# Antibody Fv variants against a Pseudomonadota toxin

The target is a toxin from Pseudomonadota, or possibly one domain of it: MTAIELTKEAERDLIDIFLFGVEHFGVAQAERYSAALMAKIESAAANPSFGADYEFVRSGLRRYEATSHAIYYRPTEEGILVLRILHGRMDPACHLI

The starting Fv, with VH and VL each numbered sequentially: VH: EVQLVESGGGLVQPKGSLKLSCATSGFTFSSYDMHWVRQAPGKDLEWVARILTKSNGYATYYAASVKDRITISRDDSQSMLYLEMNSLRSEDTAMYYCVRSELDYEGNWFEFWGQGTTLTVSS VL: EIQMTQTTSSLSASLGDRVTISCRASQDIGNFLNWYQQQPDGAVKLLIYYASKLQSGVPSRFSGSGSGTDYSLTITNLEQEDIATYFCQQTDDQLFTFGGGTKLEIK

Computed backbone of the complex, before any changes:
């Protein structure tokens, strides 16, 4: 059994991605995309080594790609902690605490 | 004008090695993810590898078919993309394309393609 | 993992015709679907991205449609320069799988 924890920032990222999707692509597409993001988060929780090693940005950081976004997380004892979900073009060093 | 010019193709023997190059101009090379795509004679286009920008640690990704035999690299100061291939096999015979991709909310698309360079692995 | 199928491998049509080329994904790809044109000499260019968005510089007689698993490229008023092979590509999983291609010939 795997645990998925999100920071307040990561929860906000999911909300902002959904609202952007509704505005630009419609509710159905936004729902599909949010489900696809969650599926990637679940995959990373089940297999924390799937994400690329991003140690150069922050100790223990990993990055898993999801279409146009990237999920930044740390492995935990039971799963993962999702720190941010950023657009793939964004510089992670500028957007992580 | 965006230009992507591949070179370094040719005839090689099985288990040999080759390094392909792509000279780029007309855009800020360091700001873009870059790819190699190949096509065997009469076959489908096949994505081979990509390399991200410096801000993303120059992270590399490879198709399963070529993992561990191929290395993608870039030189941002010279605006060059490379593909080093080792332990070549007959199935590596193909036209190899240098590709610049775009990534945005509409996904990822291969906006600019070079003319390609041909690699032939003799039997 | 995601498979892209173009059932029609070749298609013959007359100048001025309207043709439709189909592409099917093995799963819903959420409109993350592109179309490319490959000339007989091997040159490749992007036509359509995100299922229906026309790339800059591409004639408006090209259009894309579809959603979910089923996508189409439509070419109206066929011209001689449209002799080419057309490939779809999915980018939903960052593995960038191409379809098998559809060769268009003018009879």
């Amino acid at each position: 059994m795997t645990a998925i924890e999100l920071t307040k920032e990561a929860e906000r990222d999911l909300i902002d991605i959904f609202l952007f999707g509704v505005e630009h692509f419609g509710v159905a597409q936004a729902e599909r995309y949010s489900a696809a993001l969650m599926a990637k988060i679940e995959s990373a929780a089940a297999n924390p080594s799937f994400g690329a090693d991003y140690e150069f940005v922050r100790s223990g950081l990993r990055r898993y790609e999801a279409t146009s976004h990237a999920i930044y997380y740390r492995p935990t004892e039971e799963g993962i902690l999702v720190l941010r979900i950023l657009h793939g073009r964004m510089d992670p060093a500028c957007h992580l605490i | 004008e965006v230009q992507l010019v591949e070179s370094g193709g040719g005839l090689v023997q099985p288990k040999g090695s080759l390094k392909l190059s792509c000279a780029t101009s007309g855009f800020t090379f360091s700001s873009y993810d870059m790819h190699w795509v190949r096509q065997a004679p009469g076959k489908d286009l096949e994505w081979v590898a990509r390399i991200l920008t410096k801000s993303n640690g120059y992270a590399t990704y490879y198709a399963a078919s070529v993992k561990d035999r191929i290395t993608i690299s870039r030189d941002d100061s010279q605006s060059m993309l490379y593909l080093e291939m080792n332990s070549l096999r007959s199935e590596d015979t193909a036209m190899y394309y240098c590709v610049r991709s775009e990534l945005d909310y509409e996904g990822n698309w291969f906006e600019f393609w070079g003319q390609g360079t041909t690699l032939t692995v003799s039997s | 993992e995601i498979q892209m199928t173009q059932t029609t491998s070749s298609l013959s049509a007359s100048l001025g015709d309207r043709v439709t080329i189909s592409c099917r994904a093995s799963q819903d790809i959420g409109n993350f679907l592109n179309w490319y044109q490959q000339q007989p000499d091997g040159a490749v260019k992007l036509l359509i991205y995100y299922a229906s968005k026309l790339q800059s510089g591409v004639p408006s007689r090209f259009s894309g449609s579809g959603s979910g698993t089923d996508y189409s490229l439509t070419i109206t008023n066929l011209e001689q320069e449209d002799i080419a092979t057309y490939f779809c590509q999915q980018t939903d999983d960052q593995l960038f799988t191409f379809g098998g291609g559809t060769k268009l010939e003018i009879k």

All structures and binding effects described here are computed, and none has been measured.

## CDR-H2, CDR-H3 and the patch around toxin F25

The first variant combines VH L52W with VH N56I, and predicted affinity decreases sharply. In the parent sequence, VH L52 only grazes toxin Y54, R63 and E65, while VH N56 packs against and hydrogen-bonds to toxin Y54. The variant cannot be placed with confidence. Tryptophan may be too bulky, and isoleucine has no side-chain hydrogen bonds to offer, so either could be responsible.

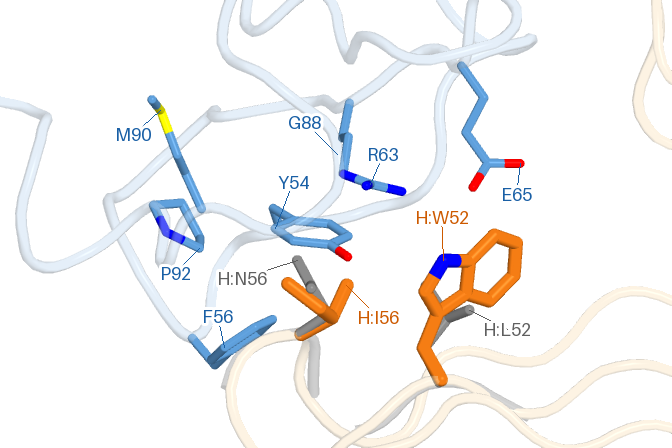
VH L52W and N56I overlaid on the earlier pose near toxin Y54, R63 and E65, with old side chains gray, new ones orange and toxin residues blue. Each close-up shows one of several predicted models, with close polar atoms joined by dashes; the description keeps to bonds found in a majority of the models.

With VH L103W and VL Y50D, the modelled interaction gets much weaker, again with no reliable pose. VH L103 lies against toxin S68 and G88, where an indole may not fit. VL Y50 packs on toxin F25 and hydrogen-bonds to Q29, so aspartate would put a charge where a ring met another ring.

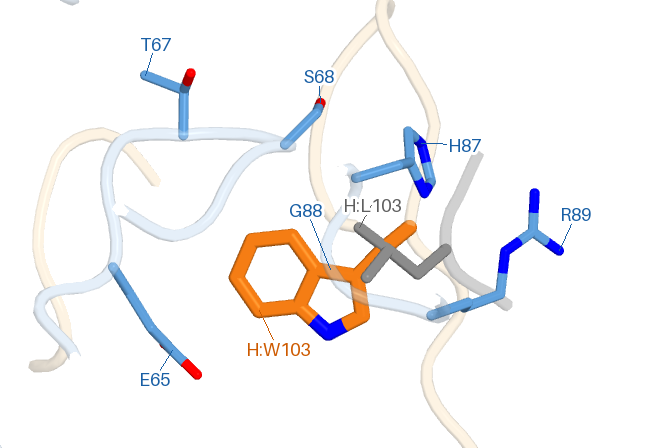
VH L103W beside toxin S68, G88 and R89.

Pairing VL Y50F with VL F96Y is expected to enhance affinity. VL F50 keeps the contact with toxin F25 and packs against Q29 in place of the hydrogen bond, which suggests that the ring matters more than the hydroxyl. Elsewhere, VL D28 stops packing on toxin R32. VL 96 makes no consistent contact as either residue, though it could act indirectly. Both substitutions enter the parent sequence.

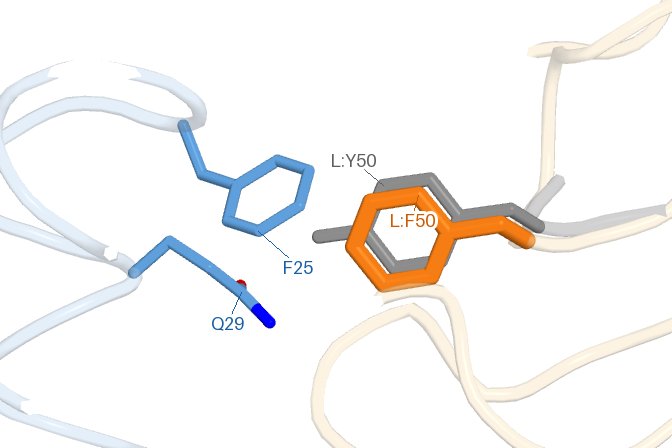
VL Y50F with toxin F25 and Q29.

VH L103I, on its own, makes computed binding go down. The leucine packs on toxin S68 and G88 and forms a backbone hydrogen bond to R89. Isoleucine packs on S68 and R89 but gives up G88 and that bond. As the two are isomers, shape is the likely cause: branching next to the backbone seems to suit this toxin loop less well.

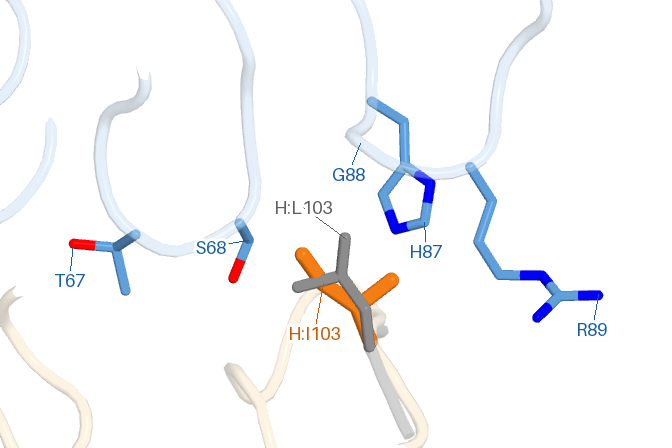
VH L103I among toxin S68, G88 and R89.

## CDR-L1 and CDR-H2

The variant carrying VL G30P and VL F50Y is expected to be a far weaker binder, and its position on the toxin is uncertain. In the parent sequence, VL G30 hydrogen-bonds through its backbone to toxin Q29, and VL F50 packs on F25 and Q29. Tyrosine was already accommodated in the starting design, so suspicion falls on proline, which restricts the backbone and removes its amide hydrogen.

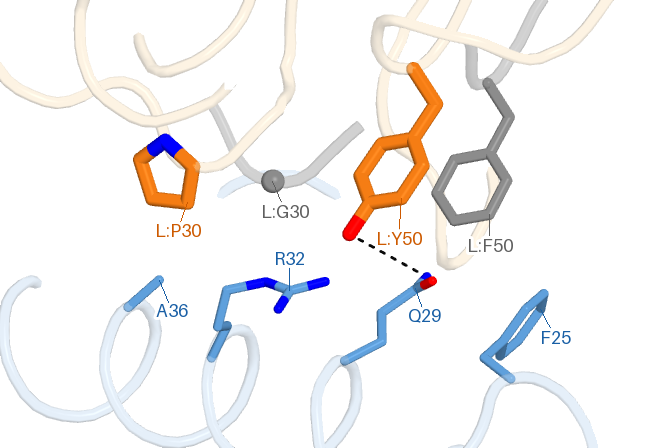
VL G30P and F50Y near toxin F25, Q29 and R32.

For VH S55I with VL G30E, predicted affinity also decreases steeply. The small VH S55 rests against toxin D91, and a branched hydrocarbon may be a poor neighbour for that carboxylate. Glutamate adds bulk and charge where VL G30 meets toxin Q29. No dependable pose emerges to tell these possibilities apart.

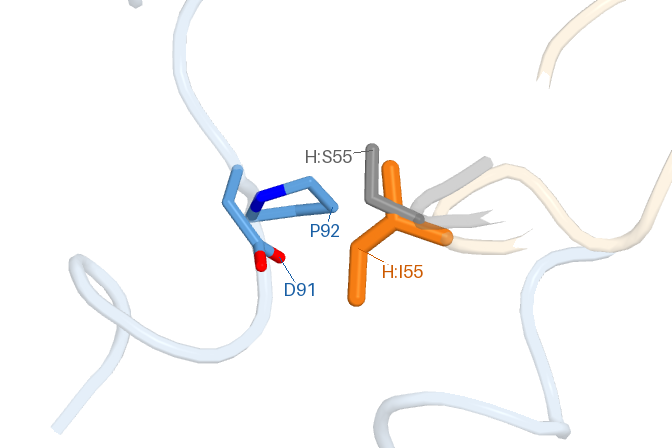
VH S55I overlaid on the earlier pose, beside toxin D91 and P92.

VH N56Q and VH D104Q together make the modelled interaction stronger. VH N56 engaged only toxin Y54. Glutamine, one methylene longer, keeps that contact and adds hydrogen bonds to toxin R63 and the M90 backbone, plus one from its own backbone to Y54. VH Q104 retains the backbone bond to toxin S68 and adds one to H87, on which VH L103 now packs. Both sites gain contacts, so the credit cannot be divided, and both glutamines join the parent sequence.

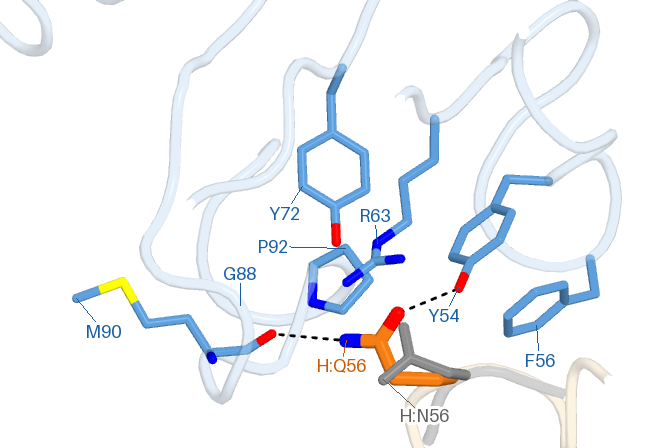
VH N56Q with toxin Y54, R63 and M90.

Computed binding goes down a long way with VH G57M and VL F32H. Methionine does pack on toxin F56, which the glycine scarcely reached. However, VL F32 sat against toxin Y33 and T67, and the smaller, more polar histidine only brushes them. VL D92 also loses its hydrogen bonds to T67. The damage appears to centre on VL, although replacing the VH glycine may carry its own cost.

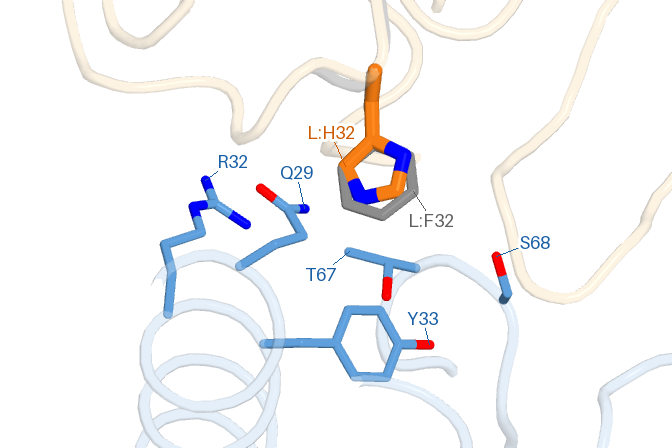
VL F32H near toxin R32, Y33 and T67.

Combining VH R50G and VL G30A is expected to reduce affinity greatly, and leaves no trustworthy pose. Glycine cannot replace the salt bridge from VH R50 to toxin E65, whereas alanine could in principle keep the VL backbone bond to toxin Q29. The missing arginine is the more plausible cause, though it is not tested alone.

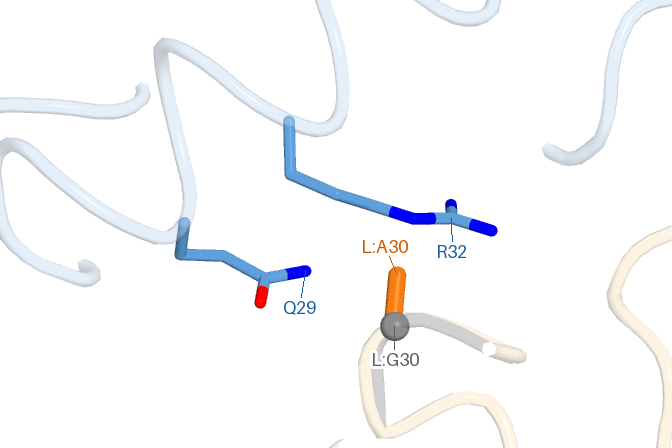
VL G30A overlaid on the earlier pose, next to toxin Q29 and R32.

## The CDR-H3 tip, VL 50 and the flanking polar contacts

With VH G107Q and VL F50W, predicted affinity decreases markedly. VH G107 made a backbone hydrogen bond to toxin S68, but glutamine packs on F25 instead. VL W50 still covers toxin F25 and Q29 and adds a bond to the F25 backbone, yet the whole Fv shifts. VH S31 and Y32 come to rest on toxin R89, while VH R50 loses toxin E65, VH S55 leaves D91, and VH Q56 loses a hydrogen bond to Y54. The new contacts evidently do not make up for the old.

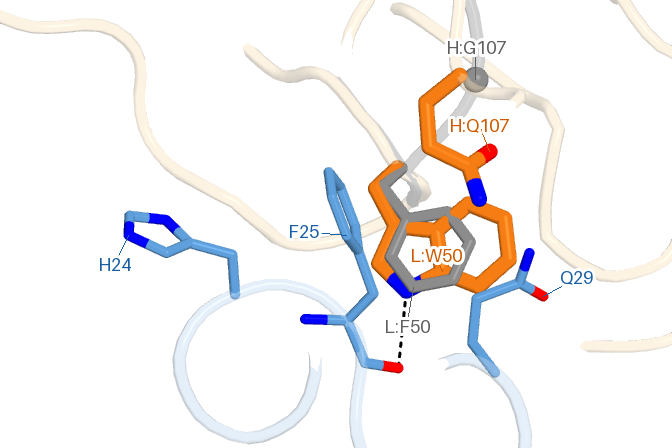
VL F50W and VH G107Q by toxin F25 and Q29, with the old binder overlaid on the new pose.

VH Y32N plus VH Y105F leaves computed binding essentially unchanged, and the parent sequence stays as it is. VH 32 has no persistent contact either way. VH F105 packs on toxin F20, F25, H69 and H87 just as the tyrosine did, though without its backbone hydrogen bonds to S68 and H87. The hydroxyl looks unnecessary for that packing.

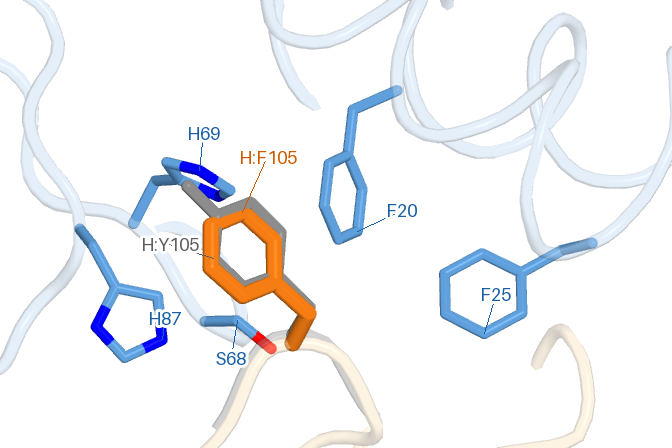
VH Y105F among toxin F20, F25, H69 and H87.

The modelled interaction for VH R50K with VL F50V is much weaker. Lysine preserves the salt bridge to toxin E65, but valine makes no lasting contact where the ring covered F25 and Q29. VH G107 loses its bond to toxin S68, VL N31 its bond to Q29, and VL D92 its backbone bond to T67, despite new VH contacts with toxin I17 and Y72. Loss of the ring is the likelier explanation, although lysine is not cleared.

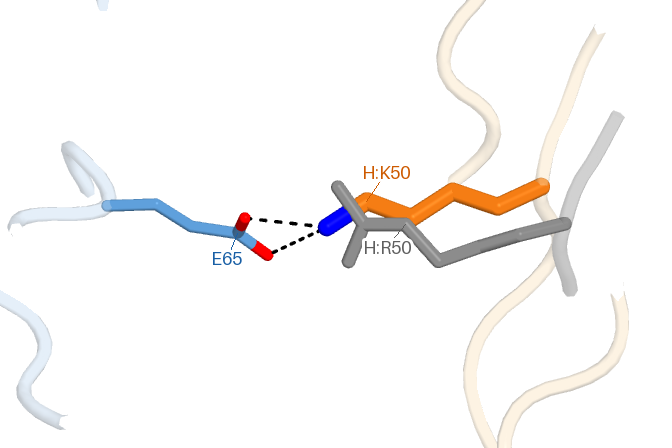
VH R50K and toxin E65.

When VH Q56N is paired with VL G30I, predicted affinity holds roughly steady, and neither is kept. Asparagine falls back to toxin Y54 alone. VL I30 keeps the backbone bond to toxin Q29 and adds packing on R32 and Y33, while VL D28 loses its backbone bond to R32 and VL D92 its salt bridge. Gains and losses may cancel. VL 30 can clearly hold a sizeable side chain, so bulk alone is unlikely to explain the earlier results there.

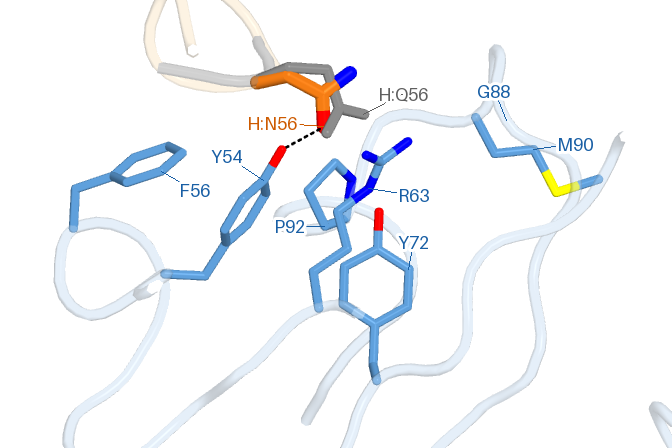
VH Q56N with toxin Y54, R63 and M90.

The VH G107Q, VL F50S variant is expected to be a much weaker binder. Serine hardly reaches toxin F25, while VH Q107 packs on F25 and hydrogen-bonds to Q29 in place of the glycine's bond to S68. The Fv shifts with the same gains at toxin R89 and losses at E65, D91 and Y54 as before. Since this happens with either a large or a small residue at VL 50, the shared glutamine probably drives the movement.

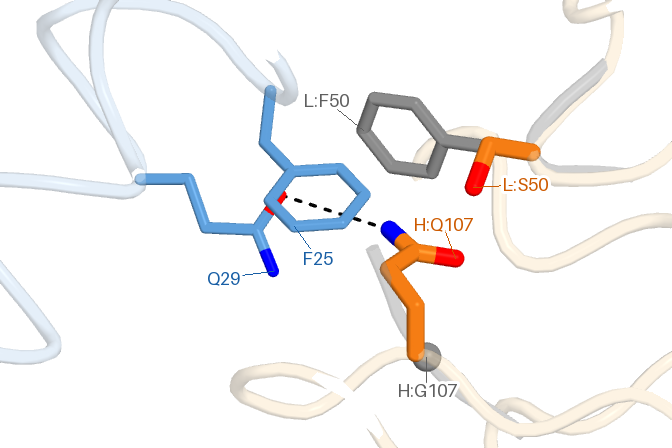
VH G107Q and VL F50S by toxin F25 and Q29, with the old binder overlaid on the new pose.

VH S55L with VH G107D sends computed binding sharply down, and no pose can be assigned confidently. Leucine brings a larger nonpolar group to the serine's contact with toxin D91, and aspartate adds a charged side chain where glycine bonded to toxin S68. Both positions may favor small residues, but neither is varied by itself.

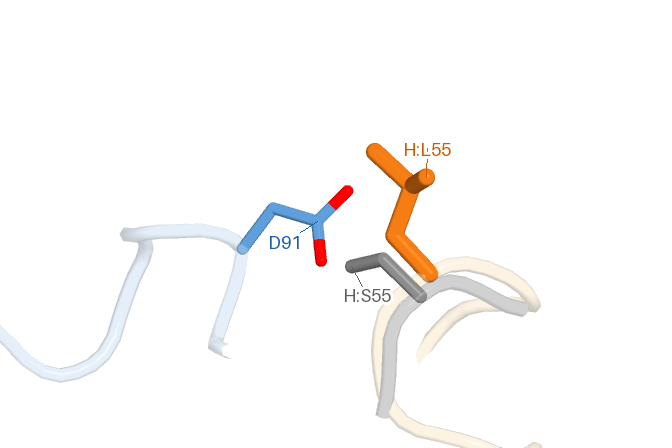
VH S55L overlaid on the earlier pose, beside toxin D91.

With VH Y105F as the only substitution, predicted affinity increases, and this becomes the parent sequence. The ring again packs on toxin F20, F25, H69 and H87 without the backbone bonds to S68 and H87, and VL Q94 gains a hydrogen bond to the toxin T67 backbone. This largely aromatic pocket plausibly prefers a less polar ring. VH Y32N may therefore have masked the benefit earlier, for reasons its contacts do not reveal.

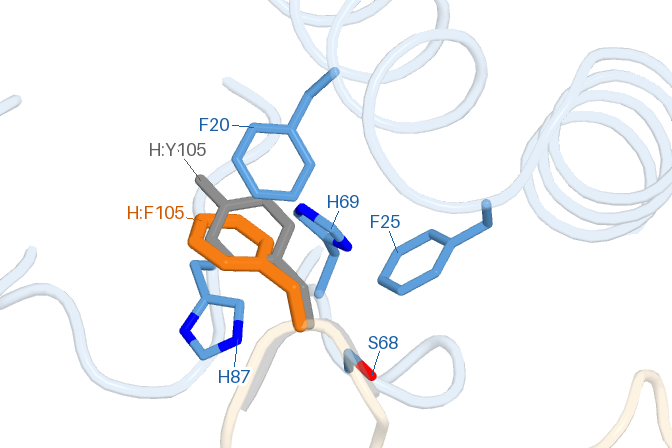
VH Y105F among toxin F20, F25, S68, H69 and H87.

VL N31G together with VL Q94E makes the modelled interaction weaker, so the parent sequence is retained. Glycine forfeits the hydrogen bond from VL N31 to toxin Q29. VL Q94 packed on toxin E65 and bonded to the T67 backbone, whereas glutamate forms a salt bridge with K40 instead, perhaps repelled by E65. That bridge apparently does not repay the combined losses.

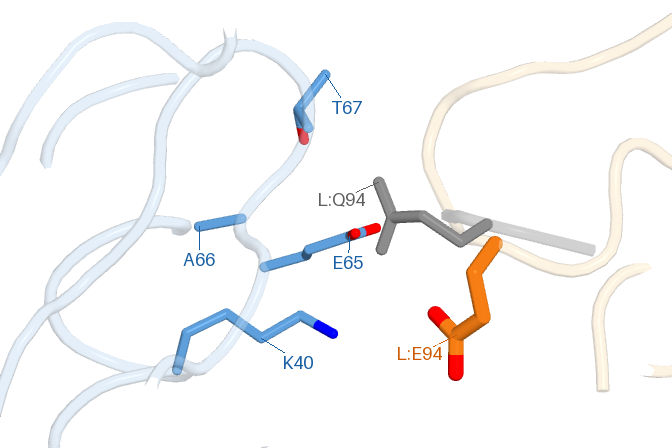
VL Q94E near toxin K40, E65 and T67.

## What the toxin wants from a binder

The best design carries VH N56Q, D104Q and Y105F with VL Y50F and F96Y. It has a confidently modelled interface and is expected to be a far stronger binder than the starting Fv: VH: EVQLVESGGGLVQPKGSLKLSCATSGFTFSSYDMHWVRQAPGKDLEWVARILTKSQGYATYYAASVKDRITISRDDSQSMLYLEMNSLRSEDTAMYYCVRSELQFEGNWFEFWGQGTTLTVSS VL: EIQMTQTTSSLSASLGDRVTISCRASQDIGNFLNWYQQQPDGAVKLLIYFASKLQSGVPSRFSGSGSGTDYSLTITNLEQEDIATYFCQQTDDQLYTFGGGTKLEIK

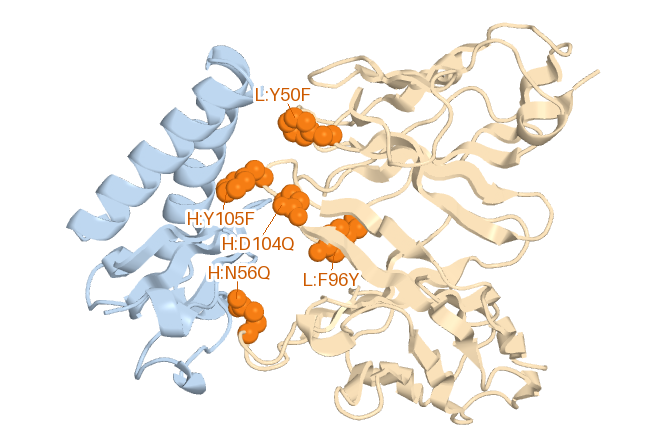
The final complex, with the toxin pale blue, the Fv pale orange and side chains that differ from the start as orange spheres.

The predictions favor aromatic packing at the core: phenylalanine at VH 105 against toxin F20, F25, H69 and H87, at VL 50 against F25 and Q29, and at VL 32 against Y33 and T67. They also favor leucine over isoleucine at VH 103, along toxin H87 to R89. Only the preferences at VH 103 and 105 rest on single substitutions.

Around that core, the predictions favor complementary charges, with VH R50 facing toxin E65 and VL D28 and D92 facing toxin R32. Neutral amides supply hydrogen bonds: VH Q56 to toxin Y54, R63 and M90, VH Q104 to R89, VL N31 to Q29, and VL Q94 to T67.

Judging from paired substitutions, the changes to avoid are a side chain at VH G107, a large hydrophobic residue at VH S55, and loss of the phenyl ring at VL 32 or 50. A new contact is not expected to help if it displaces the Fv from the polar partners it already has.